How can a small helical protein cover a surface where oily side chains lie beside charged and polar ones? That is the problem at this site on an HTH arsR-type domain-containing protein: burying nonpolar surface is favorable, but polar groups that lose water need new partners.

Target sequence: MLDRRLAETYAAWFRALADATRVQILNLLAEHPEPMTVGQIVERVPVGQSTVSAHLKVLAEARFVLSDKRGTATLYRVNQRCVSCFPSAADLVMGKTPAEVEAMLP

Starting minibinder, 67 residues in three helices: SMREVFRAMSREELEEIARDVRKAIKNLQMLLEELKRQGKEEWARFVERIVEALKGIYRFIMRLLAS

Every structure here is computed, and every binding outcome is inferred from those models rather than measured. Each variant is built on and compared with the best design so far, and its mutations carry forward only where stated.

## Variant 1

What does p.Val5Asn + p.Leu28Lys do, given that binder Val5 rests on target Asp3 and Ala7, while binder Leu28 grazes target Leu17 and Val23?

Prediction: The pair is expected to destabilize the complex, and no reliable pose emerges. Either polar replacement may suit its largely nonpolar surroundings poorly.

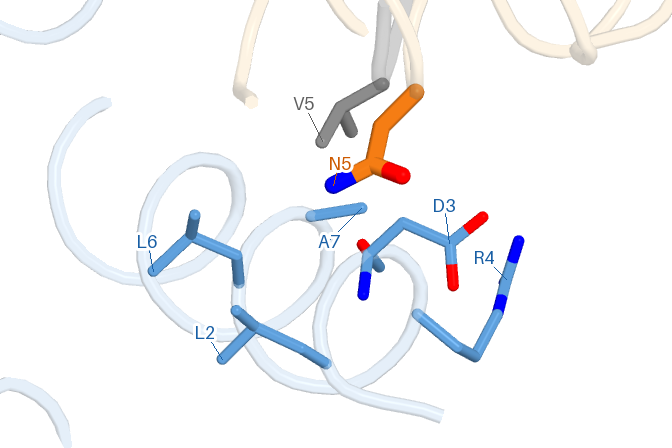
The p.Val5Asn mutation is overlaid on the earlier pose, old side chain gray and new orange, with target Asp3, Arg4 and Ala7 in blue. Throughout, dashed lines are the polar contacts of just the one model drawn; only those that persist from model to model count as bonds in the text.

## Variant 2

Binder Asp20, in helix 2, lies against target Phe14, Arg15 and Ala18. How does p.Asp20Phe fare?

Prediction: Computed affinity falls. The binder's placement is uncertain, but losing a negative charge beside target Arg15 is a plausible cause.

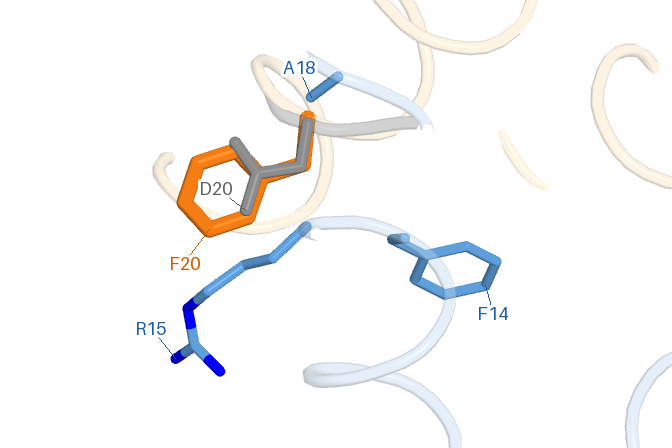
Here p.Asp20Phe appears with target Phe14, Arg15 and Ala18.

## Variant 3

What happens when p.Val5Tyr replaces the helix 1 valine that meets target Asp3 and Ala7?

Prediction: Modelled binding is weaker, with no dependable pose. The ring may be too large for a spot that accommodates valine.

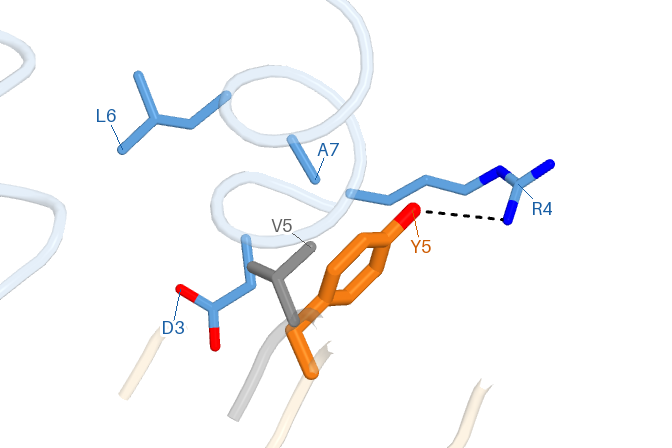
Target Asp3, Arg4, Leu6 and Ala7 accompany p.Val5Tyr.

## Variant 4

In helix 2, binder Leu31 contacts target Val23 and Asn27. What follows from p.Leu31Tyr?

Prediction: Tyrosine is predicted to destabilize the complex. Its contacts are unresolved, though a flat, polar-tipped ring may fit less well than branched leucine.

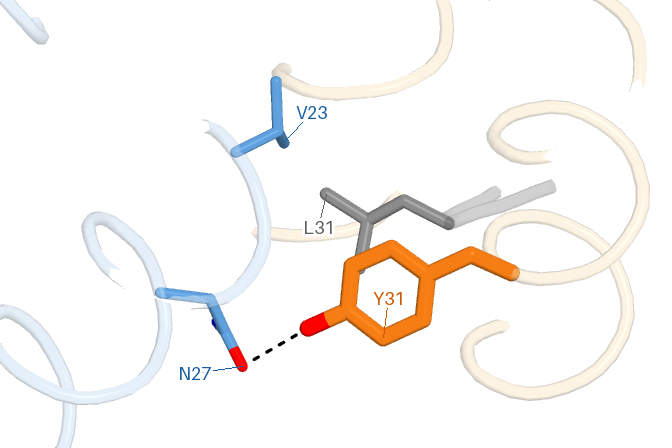
This view shows p.Leu31Tyr with target Val23 and Asn27.

## Variant 5

How does p.Arg3Leu + p.Ala24Ser fare, when binder Arg3 only brushes target Val93 and Met94, and binder Ala24 sits on target Leu17?

Prediction: Expected affinity falls, and the model settles on no clear arrangement. A hydroxyl against leucine could be costly, but either mutation may be responsible.

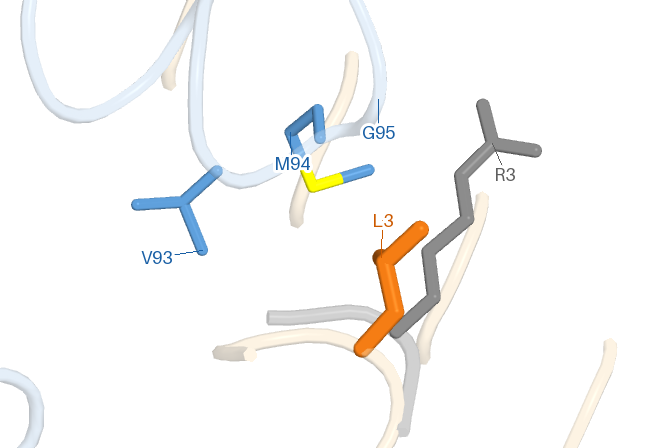
Overlaid on the earlier pose, p.Arg3Leu appears with target Val93, Met94 and Gly95.

## Variant 6

What if p.Ala24Tyr puts a ring where the helix 2 alanine touches target Leu17?

Prediction: Weaker binding is predicted, without a trustworthy pose. The helices probably approach too closely here to admit tyrosine.

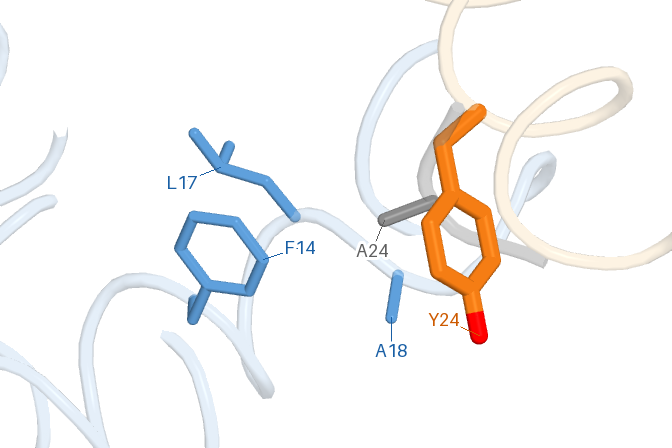
Target Phe14, Leu17 and Ala18 are drawn with p.Ala24Tyr.

## Variant 7

Binder Glu34, in helix 2, has no consistent target contact. What does p.Glu34Gln do?

Prediction: Computed affinity rises, making this the best design so far, and the mutation carries forward. Gln34 lightly touches target Asn27, to which binder Trp43 gains a hydrogen bond. Removing a negative charge might also ease repulsion from target Glu31.

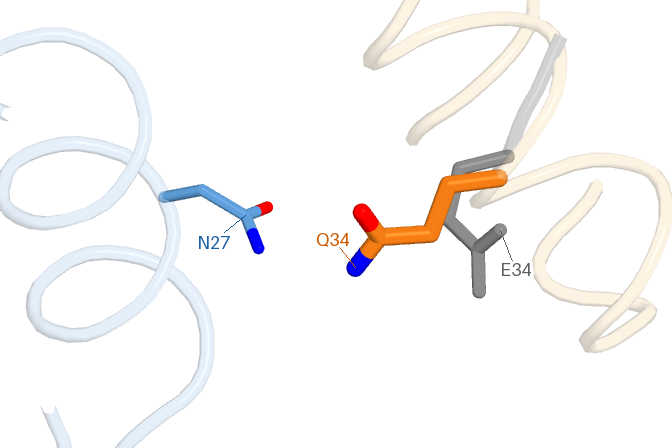
Here p.Glu34Gln is shown with target Asn27.

## Variant 8

What comes of p.Ile17Ser, where the helix 2 isoleucine covers target Ala11 and Phe14?

Prediction: The mutation is expected to destabilize the complex. Serine scarcely reaches Phe14, suggesting lost hydrophobic burial. Elsewhere, binder Trp43 gains packing against target Asn27, while binder Ile57 loses target Ala90.

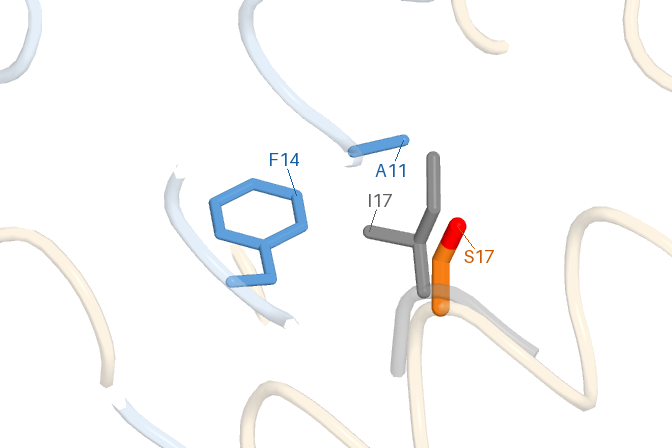
Target Ala11 and Phe14 accompany p.Ile17Ser.

## Variant 9

Binder Val5 now rests on target Ala7. How does p.Val5Trp compare?

Prediction: Modelled affinity falls sharply. Tryptophan still meets Ala7, and binder Met2 gains contact with target Leu2, but the salt bridge between binder Glu13 and target Arg4 disappears. The bulky ring may shift this end of the interface.

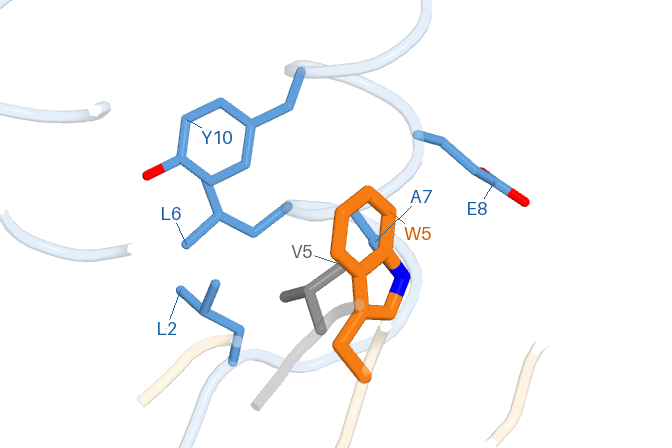
This view shows p.Val5Trp with target Leu2, Leu6, Ala7 and Tyr10.

## Variant 10

What does p.Asp20His + p.Lys23Tyr do, when both original residues touch target Ala18, and the aspartate also meets target Phe14 and Arg15?

Prediction: Much weaker binding is expected, and no pose is convincing. Losing the acid near Arg15 may again matter, although the tyrosine's share cannot be separated.

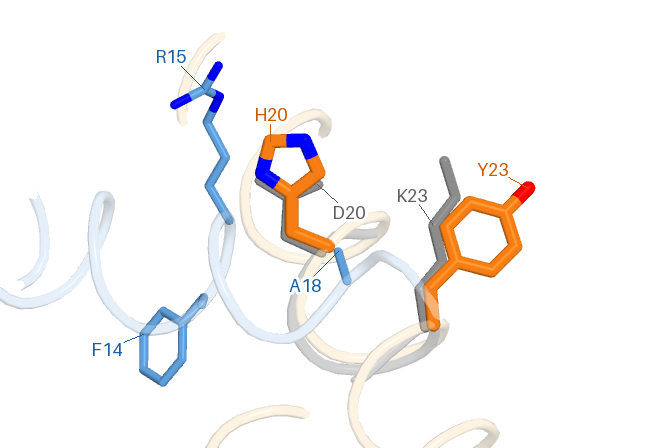
The pair p.Asp20His + p.Lys23Tyr appears with target Phe14, Arg15 and Ala18.

## Variant 11

Binder Lys23 touches target Ala18, while Trp43, in binder helix 3, lies against target Ala30 and Glu31 and hydrogen-bonds to Asn27. What follows from p.Lys23Leu + p.Trp43Phe?

Prediction: Together they are predicted to destabilize the complex. Leucine keeps the Ala18 contact, phenylalanine meets target Ala30 and Val78, and binder Ile57 loses target Ala90. Phenylalanine cannot donate tryptophan's hydrogen bond, which may contribute.

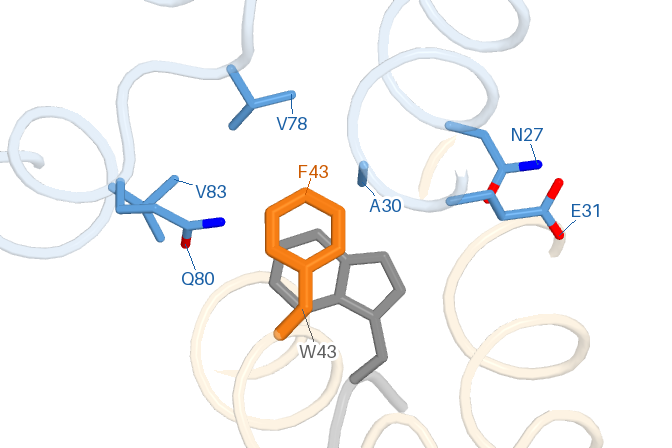
Here p.Trp43Phe is drawn with target Asn27, Ala30, Glu31 and Val78.

## Variant 12

How does p.Leu31His fare in place of the leucine contacting target Val23 and Asn27?

Prediction: Computed affinity falls steeply, leaving no reliable pose. As with tyrosine, a polar ring seems a poor substitute for an aliphatic chain here.

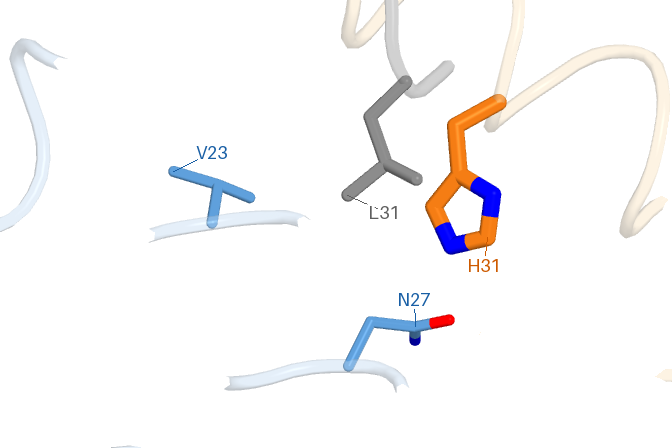
Target Val23 and Asn27 are shown with p.Leu31His.

## Variant 13

What if p.Ala24Val adds two methyl groups to the alanine facing target Leu17?

Prediction: Modelled binding is far weaker, and the binder's position is unresolved. Alongside the tyrosine result, this suggests very little spare room, and valine also favors helices less than alanine does.

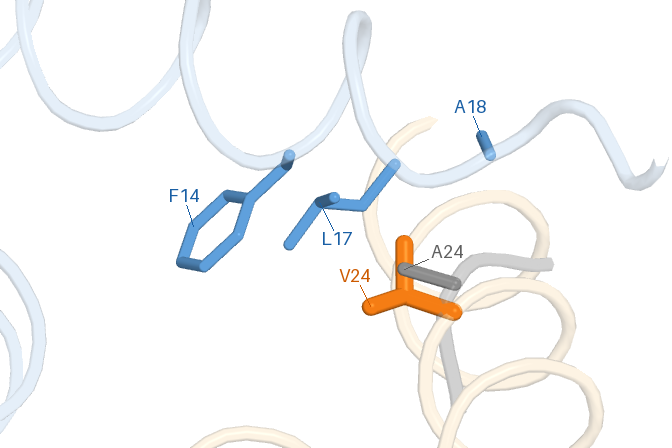
This view shows p.Ala24Val with target Phe14, Leu17 and Ala18.

## Variant 14

Binder Ala8, in helix 1, has no lasting target contact, and Leu28, in helix 2, only skims target Leu17 and Val23. What does p.Ala8Ser + p.Leu28Phe do?

Prediction: The pair is predicted to stabilize the complex greatly, and both mutations carry forward. Phe28 settles against Leu17 and Val23, while Ser8 grazes target Asp3 and Arg4. Binder Gln34 and Trp43 gain hydrogen bonds to target Gln24 and Glu31, respectively, though binder Ile50 and Leu54 lose target Phe86. The ring plausibly fills a nonpolar gap, but neither mutation is tested alone.

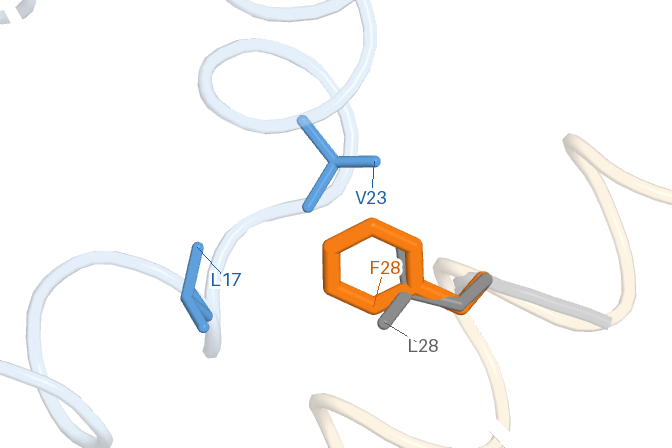
Target Leu17 and Val23 accompany p.Leu28Phe.

## Variant 15

What comes of p.Ala53Leu, at a helix 3 alanine touching target Leu92?

Prediction: Expected affinity is essentially unchanged, so alanine stays. Leucine meets target Phe86 and Ala90 instead, perhaps trading one nonpolar contact for others of similar worth.

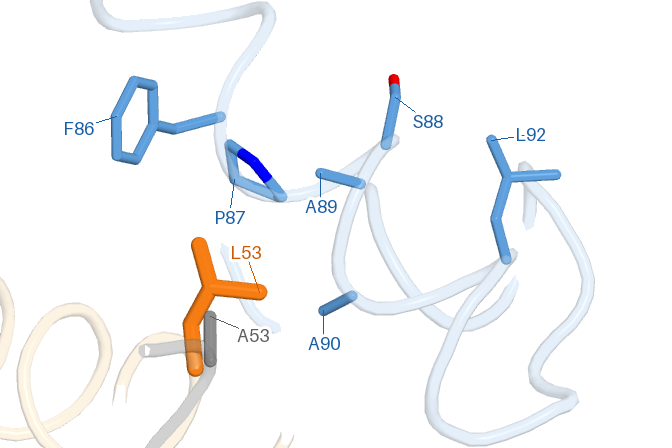
Here p.Ala53Leu appears with target Phe86, Ala90 and Leu92.

## Variant 16

In helix 2, binder Val21 presses against target Phe14. How does p.Val21Ser compare?

Prediction: Computed binding is weaker. Serine hardly touches the ring, and binder Asp20 loses its salt bridge to target Arg15, although binder Phe6 gains contact with target Tyr10. Uncovering Phe14 is a likely cost.

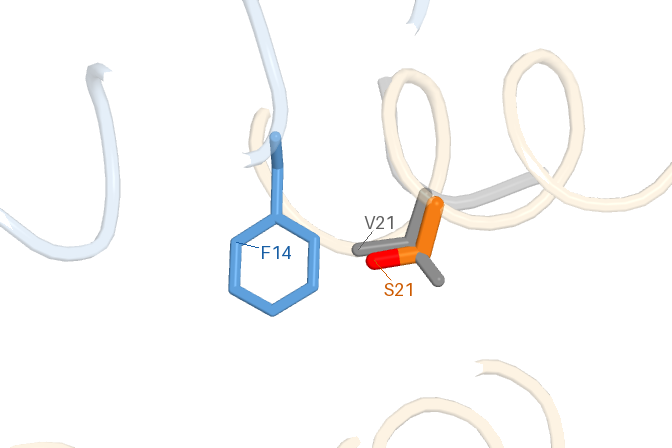
Target Phe14 is drawn with p.Val21Ser.

## Variant 17

What does p.Glu13Gly + p.Phe28Tyr do, given that binder Glu13 forms a salt bridge with target Arg4, and binder Phe28 covers target Leu17 and Val23?

Prediction: These mutations are expected to destabilize the complex severely, with no credible pose. Glycine removes the charge and may loosen helix 2, while tyrosine could bury an unpaired hydroxyl. Either might account for the result.

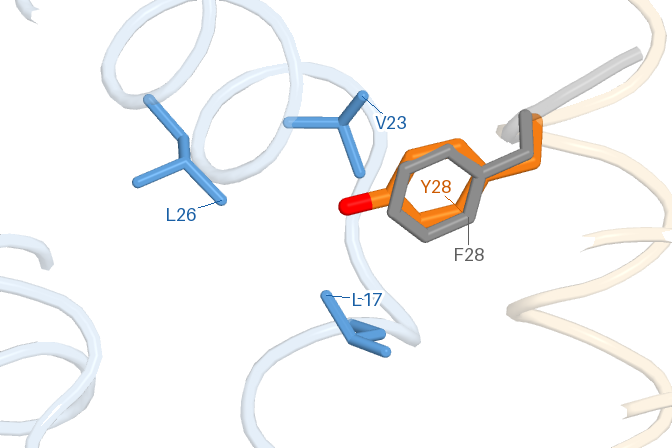
This view shows p.Phe28Tyr with target Leu17, Val23 and Leu26.

## Variant 18

Binder Trp43 now lies against target Ala30 and Glu31, hydrogen-bonding to the latter. What follows from p.Trp43Arg?

Prediction: Modelled affinity rises, and the mutation is kept. Arginine hydrogen-bonds to target Asn27, binder Ile50 regains target Phe86, and binder Ile57 gains target Ala89. A flexible donor may let helix 3 sit more snugly.

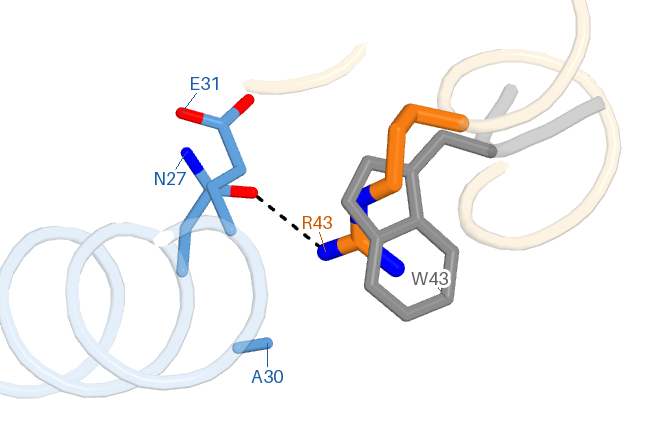
Target Asn27, Ala30 and Glu31 accompany p.Trp43Arg.

## What does this target want from a binder?

The best design overall is variant 18, carrying p.Ala8Ser + p.Leu28Phe + p.Glu34Gln + p.Trp43Arg. Its interface is confidently modelled, and its predicted binding is far stronger than the starting design's.

Final sequence: SMREVFRSMSREELEEIARDVRKAIKNFQMLLEQLKRQGKEERARFVERIVEALKGIYRFIMRLLAS

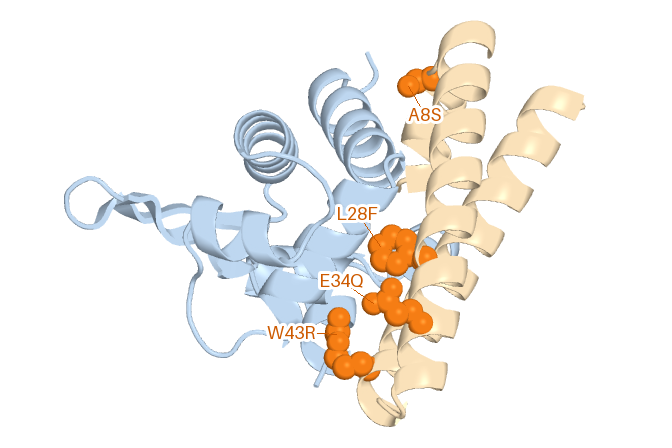
The final complex shows the target in pale blue and the binder in pale orange, with side chains changed from the start as orange spheres.

The predictions favor a closely fitted nonpolar center. Binder Ile17, Val21, Leu54 and Ile57 surround target Phe14, while small Ala24, aromatic Phe28 and aliphatic Leu31 on the binder cover target Leu17 and Val23. Compact binder Val5 suits target Ala7, and binder Phe46, Ile50 and Phe60 extend the packing along the target from Val83 to Val93.

Around that center, they favor complementary polar groups. Binder Glu13 pairs with target Arg4, binder Glu16 and Asp20 with target Arg15, and binder Lys40 with target Glu31. Binder Asn27 hydrogen-bonds to the backbone of target Leu17, neutral binder Gln34 to target Gln24, and binder Arg43 to target Asn27.

On the binder, the predictions argue against rings at positions 5 and 31, anything larger than alanine at 24, serine at 17 or 21, and loss of the acid at 20. Less certainly, because the evidence comes from paired mutations, they disfavor polar groups at 28 and loss of the hydrogen-bond donor at 43.